# Fitting a minibinder to a DUF2267 protein

How does a small helical protein grip a surface that mixes greasy side chains with charged ones? This site on a DUF2267 domain-containing protein from Burkholderiales sets leucines, isoleucines and aromatic rings among arginines and a glutamate. A binder has to cover the nonpolar parts without stranding the charges away from water.

The target sequence: MRNFVQQGQRELGADFDVPSGRGFIALLEAFRATGGTAPSAIVGRLLEEHQVGNAVSLAKLIHTGQAFGFEWRDSLWIPMFQFDANDLALKVSAQSVRAELPSLWSGWNVAIWFAAPNVRLDGRSPADRLDRDLEAVVQAAQALESVDEFSVPLARRAHEVAAHV

The starting binder, 81 residues long: MLSLEEKKEKIFDIIIDFLEYIFDKNEESGEELAFIVIKAYWKLVATGDAEEMIEYLEKNRDKAESEEQAEFFEEVIEVLQ

The two are predicted to dock like this:
Amino acid sequence: MRNFVQQGQRELGADFDVPSGRGFIALLEAFRATGGTAPSAIVGRLLEEHQVGNAVSLAKLIHTGQAFGFEWRDSLWIPMFQFDANDLALKVSAQSVRAELPSLWSGWNVAIWFAAPNVRLDGRSPADRLDRDLEAVVQAAQALESVDEFSVPLARRAHEVAAHV
Amino acid sequence: MLSLEEKKEKIFDIIIDFLEYIFDKNEESGEELAFIVIKAYWKLVATGDAEEMIEYLEKNRDKAESEEQAEFFEEVIEVLQ
């Protein structure tokens, strides 16, 4: 591969900063192995049914930035890797990594980052590595701050770095 | 025949193939149908009740507006049986 940035864009679609049908399918496929992606209405009900006592609504988790979802066609979609498979508690590991990502990123940008192959993770996605090597995933998230861009989409940011370095 | 896990895997593949098809054709009604099946799929994941998913799909068959959309429903139902 002589143009690694260009190849990365082709693998994830032509425009990572704009929601697209191709991007939506890619996200569904990418999160398949880590629990899938569910509509927020279903996640909200699952949380209410499984979190006894002081339940925190999905809407509040999203609003406070503790969890994320991405919008597609007026629906919010929730990557389920963020929740423990047994008790549906929000994973501390997922929160830790999310906290390191640019705060101005949309849910779509966050989802793409968690779903995409990452060179710092030997080509595995952050979602895939989260439970196996949290330290490495946190470090990959922290590396984004070294390019000093909080609102630039991942593909555009990677393209700019490759073009100027 | 198929285990619950195999049904889930096959149904996911059918959903993805259908989404690829309808996005290529820009069919908004097909998207609604896909989301109905995805919602039912998640109920299947949560409960393991294939009969409930079949019943839900049967209630929504009239939302299929093309031969391809109807075929999508039939493919999913066949896997569940």

Every structure and outcome here is a computed prediction, and none has been measured. Each design edits the best binder so far, called the template.

1. Phe12→His, Ala34→Phe and Ile38→Ser come first. The binder's Phe12 rests on the target's Leu28 and Arg32, its Ile38 meets the target's Trp77, and its Ala34 has no steady partner. Swap these in and predicted binding ends up far weaker. The model cannot place the binder reliably, perhaps because two nonpolar contact residues turn polar together.

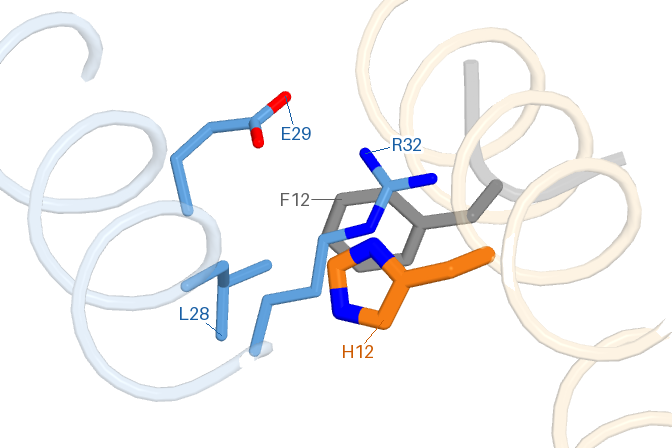
Phe12→His near Leu28, Glu29 and Arg32, with the old side chain gray, the new one orange and target residues blue. Here and below, any dashes link polar atoms that lie close in one sampled model; some don't hold up in repeat predictions, and the text doesn't count them.

2. Phe12→Gln comes with Glu20→Trp and Phe35→Val. Phe12 covers the target's Leu28 and Arg32, Glu20 lies against its Ile25 near Glu29, and Phe35 sits among its Phe24, Trp72, Arg73 and Trp77. Taken together, the edits appear to disfavor binding strongly in the model. The binder shifts: Gln12 keeps only Arg32, Val35 keeps only Trp77, and Trp20 touches the target's Arg22 and Ile25. Lost nonpolar coverage is a plausible cause.

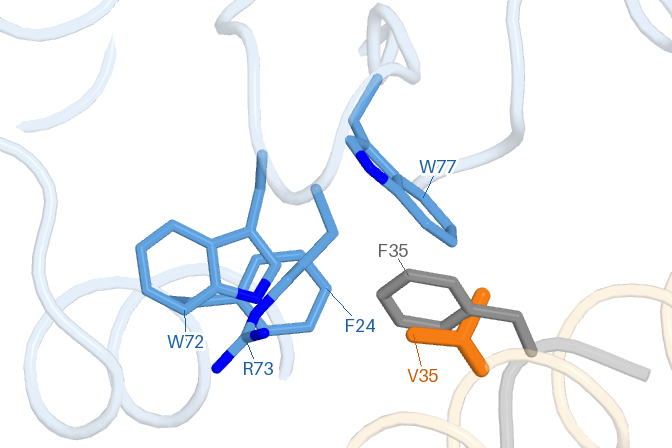
Phe35→Val beside the target's Phe24, Trp72, Arg73 and Trp77.

3. Phe12→Lys and Phe35→Met replace the same two rings, while Leu19→Ile reshapes a contact with the target's Ile25. For this trio, the model expects binding to fall steeply. No dependable docking emerges. Lysine beside the target's Arg32 could be repelled, though any of the edits may contribute.

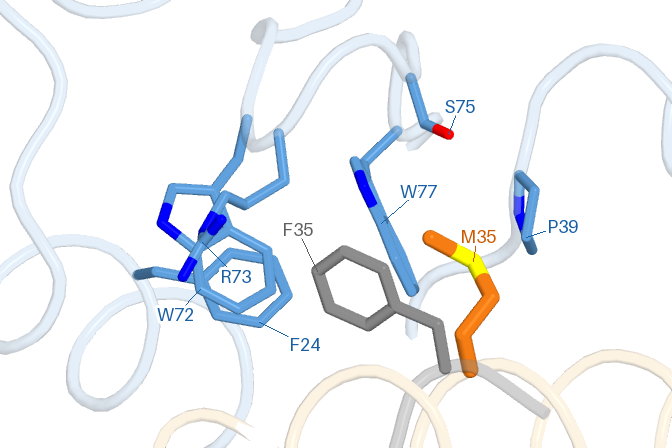
Phe35→Met near target residues including Phe24, Trp72 and Trp77.

4. Glu9→Arg, Phe12→Trp and Ile38→Val alter a salt bridge to the target's Arg32 and the contacts with its Leu28 and Trp77. This binder is predicted to underperform the template by a wide margin. Arg9 keeps a backbone hydrogen bond to Arg32 but cannot pair with its charge, Trp12 misses Leu28, and Val38 touches the target's Pro39 and Trp77. The binder's Ile16 and Phe35 also lose contacts, suggesting a poorer fit across both helices.

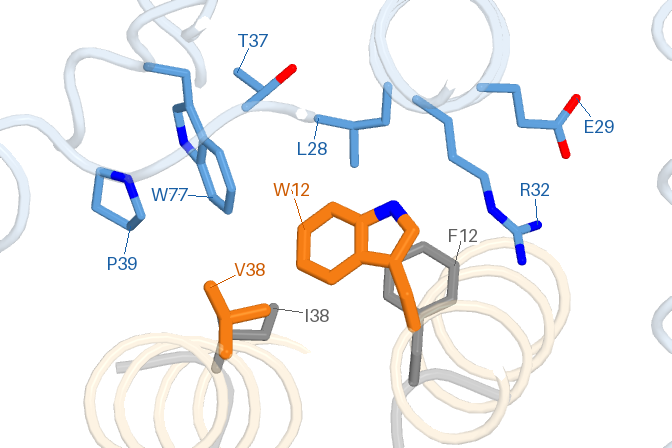
Phe12→Trp and Ile38→Val, with target residues including Leu28, Arg32, Pro39 and Trp77.

5. Phe35→Ile, Lys39→Ile and Ala46→Phe all lie on the binder's second helix. Phe35 occupies the target's aromatic cluster, while Lys39 and Ala46 only graze the target's Ile42 and Leu46, respectively. The prediction: probably a better binder, and all three edits enter the template. Ile39 now presses on Ile42, and Phe46 covers Ile42 and Leu46. That added nonpolar contact may outweigh the retreat of Ile35, which just brushes the target's Trp77.

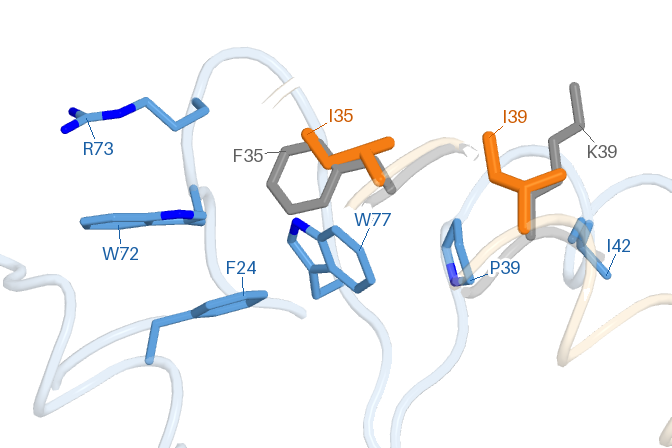
Phe35→Ile and Lys39→Ile, with target residues including Phe24, Ile42 and Trp77.

6. Glu31→Trp replaces a salt bridge partner of the target's Arg73. Swap it in and the modelled binder ends up stronger, so Trp31 is carried forward. Its ring reaches the target's Gly21, Phe24, Ile25, Trp72 and Arg73, while the binder's Phe23 trades Ile25 and Trp72 for the target's Arg22. The broad indole probably repays the lost charge pair by covering aromatic surface that Phe35 once touched.

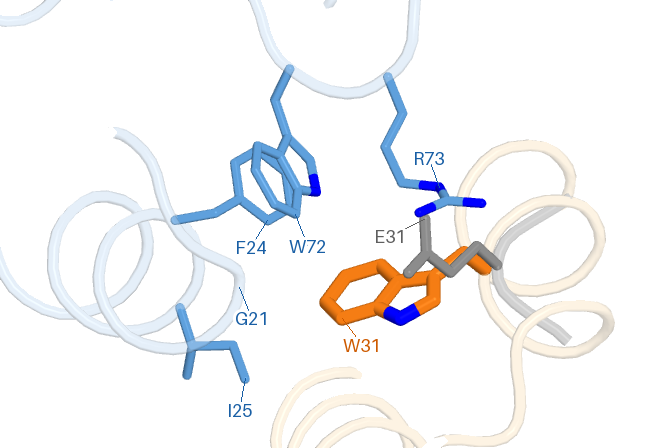
Glu31→Trp among the target's Gly21, Phe24, Ile25, Trp72 and Arg73.

7. Ile39→Met changes a binder residue now resting on the target's Pro39. Taken on its own, it appears neutral for predicted binding, and Ile39 stays. Methionine reaches both Pro39 and the target's Ile42, but the binder's Trp31 and Ile35 give up some contact. Either nonpolar shape seems to serve.

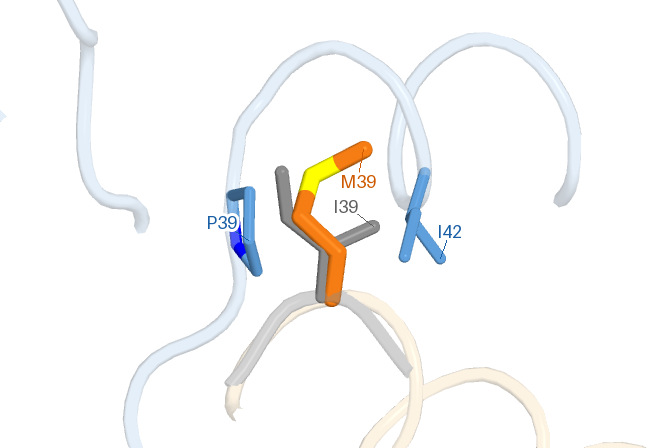
Ile39→Met beside the target's Pro39 and Ile42.

8. Ile38→Ser, this time alone, changes the side chain against the target's Trp77. The model expects binding to fall sharply. Serine still touches Trp77, while the binder's Asp24 loses a salt bridge to the target's Arg22 and its Trp31 leaves the target's Ile25. A small hydroxyl side chain probably shields the Trp77 ring much less well than isoleucine does.

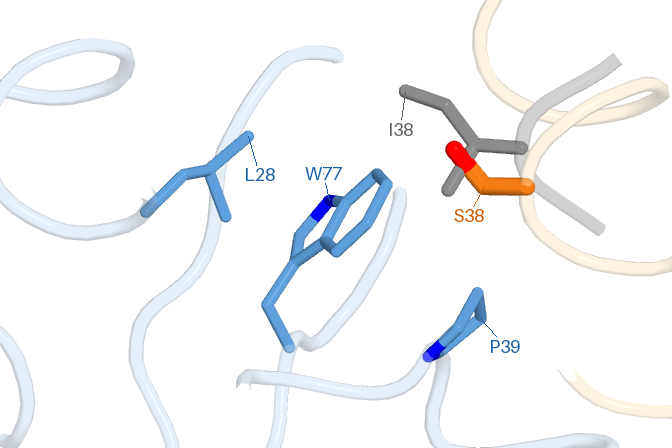
Ile38→Ser near the target's Leu28, Pro39 and Trp77.

9. Leu19→Val shortens a side chain that meets the target's Ile25. This binder falls far below the template in predicted binding. Valine keeps that contact, but the binder's Ile16 and Trp31 both lose Ile25, and Trp31 also leaves the target's Gly21. Leucine's reach may support the surrounding packing, and valine is also less comfortable in a helix.

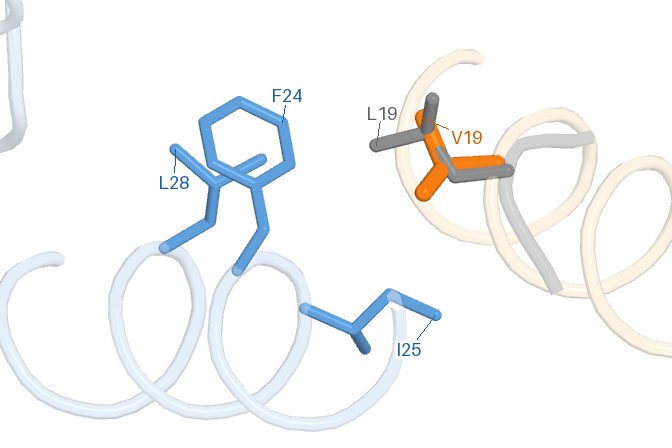
Leu19→Val near the target's Phe24, Ile25 and Leu28.

10. Asp24→Trp replaces the binder's salt bridge to the target's Arg22. The computed verdict: probably a neutral change, so Asp24 remains. Tryptophan only skims Arg22, and the binder's Trp31 and Ile39 shed some contact. The salt bridge looks dispensable, as charge pairs exposed to water often are.

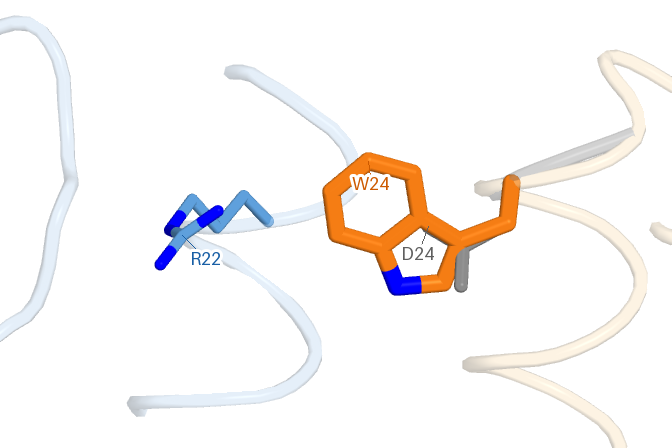
Asp24→Trp beside the target's Arg22.

11. Glu9→Ala, Phe12→Ala and Glu28→Arg come together. Glu9 hydrogen-bonds to the target's Arg32, Phe12 covers that arginine and Leu28, and Glu28 pairs with the target's Arg73. Swap these in and predicted binding ends up much weaker. The model finds no convincing placement. Stripping the contacts around one arginine and offering a positive charge to another could both matter.

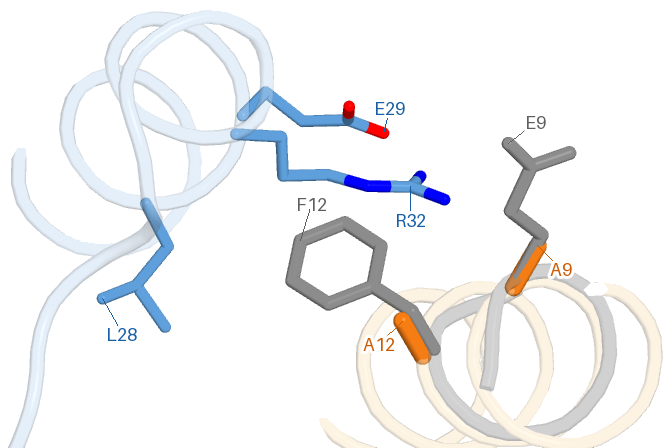
Phe12→Ala and Glu9→Ala near the target's Leu28, Glu29 and Arg32.

12. Phe46→Met replaces the ring lying over the target's Ile42 and Leu46. Taken alone, it appears to leave modelled binding about level, and the template is unchanged. Methionine touches the same residues, suggesting that this patch does not require an aromatic partner.

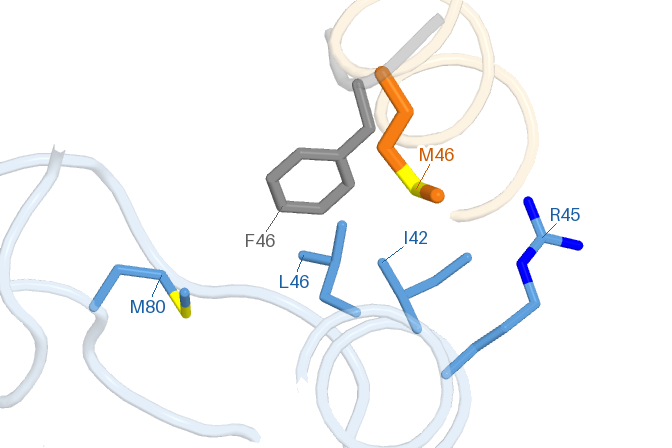
Phe46→Met near the target's Ile42, Arg45, Leu46 and Met80.

13. Phe46→Arg puts a charge over the same target residues, Ile42 and Leu46. The model expects binding to hold, and Phe46 is kept. Arginine gives up Ile42, still lies against Leu46 and forms a salt bridge with the target's Glu49. Its carbon chain and charged tip together may make up for the ring.

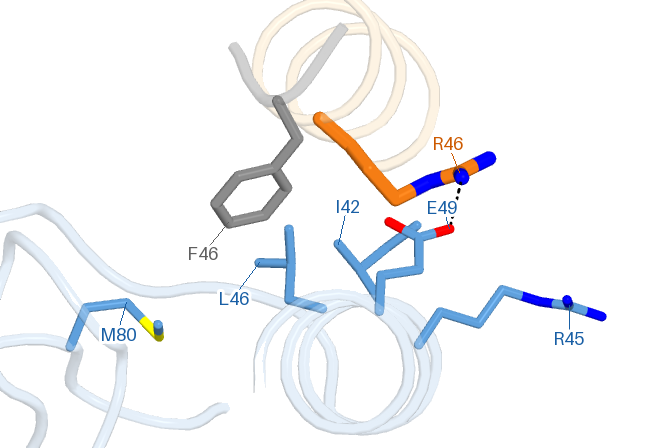
Phe46→Arg near target residues including Ile42, Leu46 and Glu49.

14. Asp24→Gly, Glu28→Ala and Phe46→Pro change the binder's partners for the target's Arg22, Arg73 and Ile42–Leu46 patch, respectively. This binder is predicted to trail the template badly, and its position on the target is uncertain. Positions 24 and 46 have tolerated other edits, so the trouble may be that glycine and proline destabilize helices, or that Glu28 is missed.

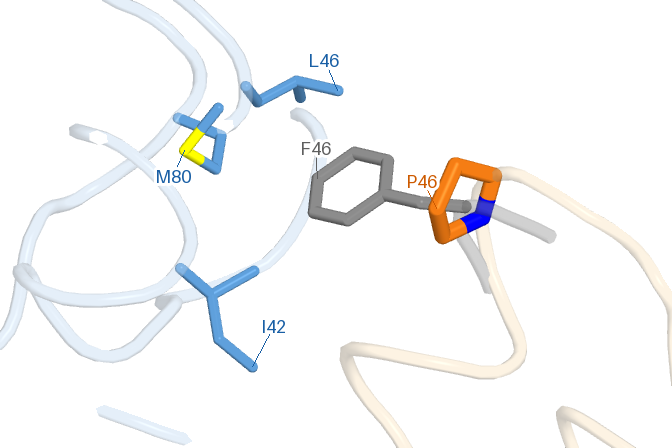
Phe46→Pro, overlaid on the template's pose, near the target's Ile42, Leu46 and Met80.

15. Phe23→Val, Ile35→Lys and Glu75→Ser are next. Phe23 touches the target's Gly21 and Arg22, Ile35 touches its Arg73 and Trp77, and Glu75 makes no lasting contact. The prediction: probably a better binder, and this becomes the template. Val23 keeps Gly21, Ser75 stays off the interface, and Lys35 lies along Trp77 while hydrogen-bonding to the target's own Ser75. The binder's Leu19 and Ile38 gain the target's Phe24 and Pro39, respectively. The hydrogen bond and closer fit may both help, but the credit cannot be divided among the edits.

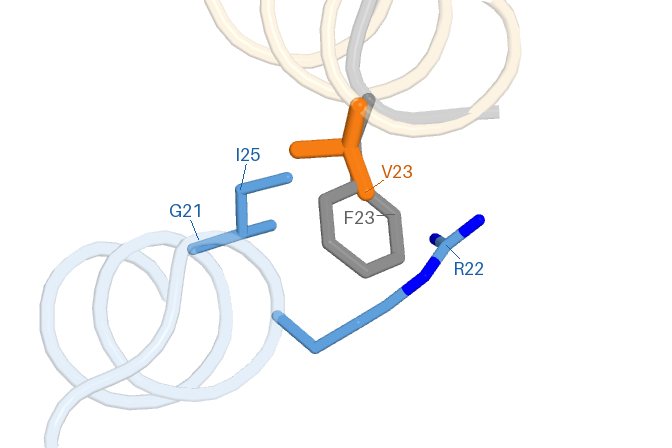
Phe23→Val near the target's Gly21, Arg22 and Ile25.

16. Phe12→Met, Trp31→Gln and Trp42→Lys replace three aromatics. Phe12 covers the target's Leu28 and Arg32, and Trp31 its Phe24–Trp72 cluster. Trp42 spans the target's Gly36 through Pro39 and Met80, hydrogen-bonding to the Thr37 backbone. Swap these in and the binder ends up far weaker in the model. No trustworthy complex forms, probably because so much broad ring surface disappears at once.

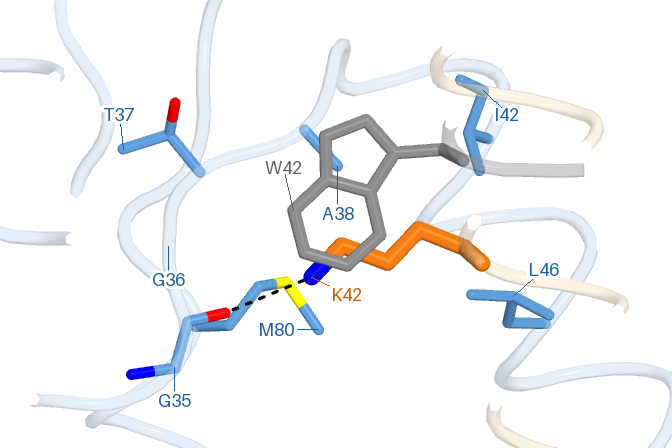
Trp42→Lys near target residues including Gly36, Thr37, Ala38 and Met80.

The best binder is design 15, predicted to bind far better than the start and with a confidently modelled interface. It carries Phe23→Val, Glu31→Trp, Phe35→Lys, Lys39→Ile, Ala46→Phe and Glu75→Ser.

Its sequence: MLSLEEKKEKIFDIIIDFLEYIVDKNEESGWELAKIVIIAYWKLVFTGDAEEMIEYLEKNRDKAESEEQAEFFESVIEVLQ

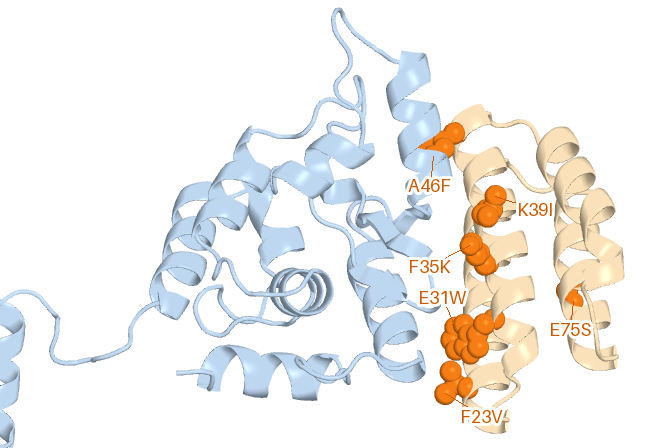
The final complex, with the target pale blue, the binder pale orange and side chains that differ from the start as orange spheres.

For this target, the predictions favor well-fitted nonpolar side chains along two binder helices. Single edits give the clearest support to Trp31 against the target's Phe24 and Trp72, Leu19 against its Ile25, and Ile38 against its Trp77. Phe12 over the target's Leu28 and Arg32, and Trp42 along its Gly36–Pro39 stretch, also look worth keeping, though neither was edited alone.

Other binder positions allow more choice. Position 39 accepts isoleucine or methionine, position 46 accepts phenylalanine, methionine or arginine, and position 24 can do without its salt bridge. With Trp31 present, lysine at 35 fits between the target's Trp77 and Ser75.

The predictions argue against valine at binder position 19 and serine at 38. More tentatively, since the evidence comes from combined edits, they favor keeping acids at 9 and 28 opposite the target's Arg32 and Arg73, and avoiding glycine or proline within the contact helices.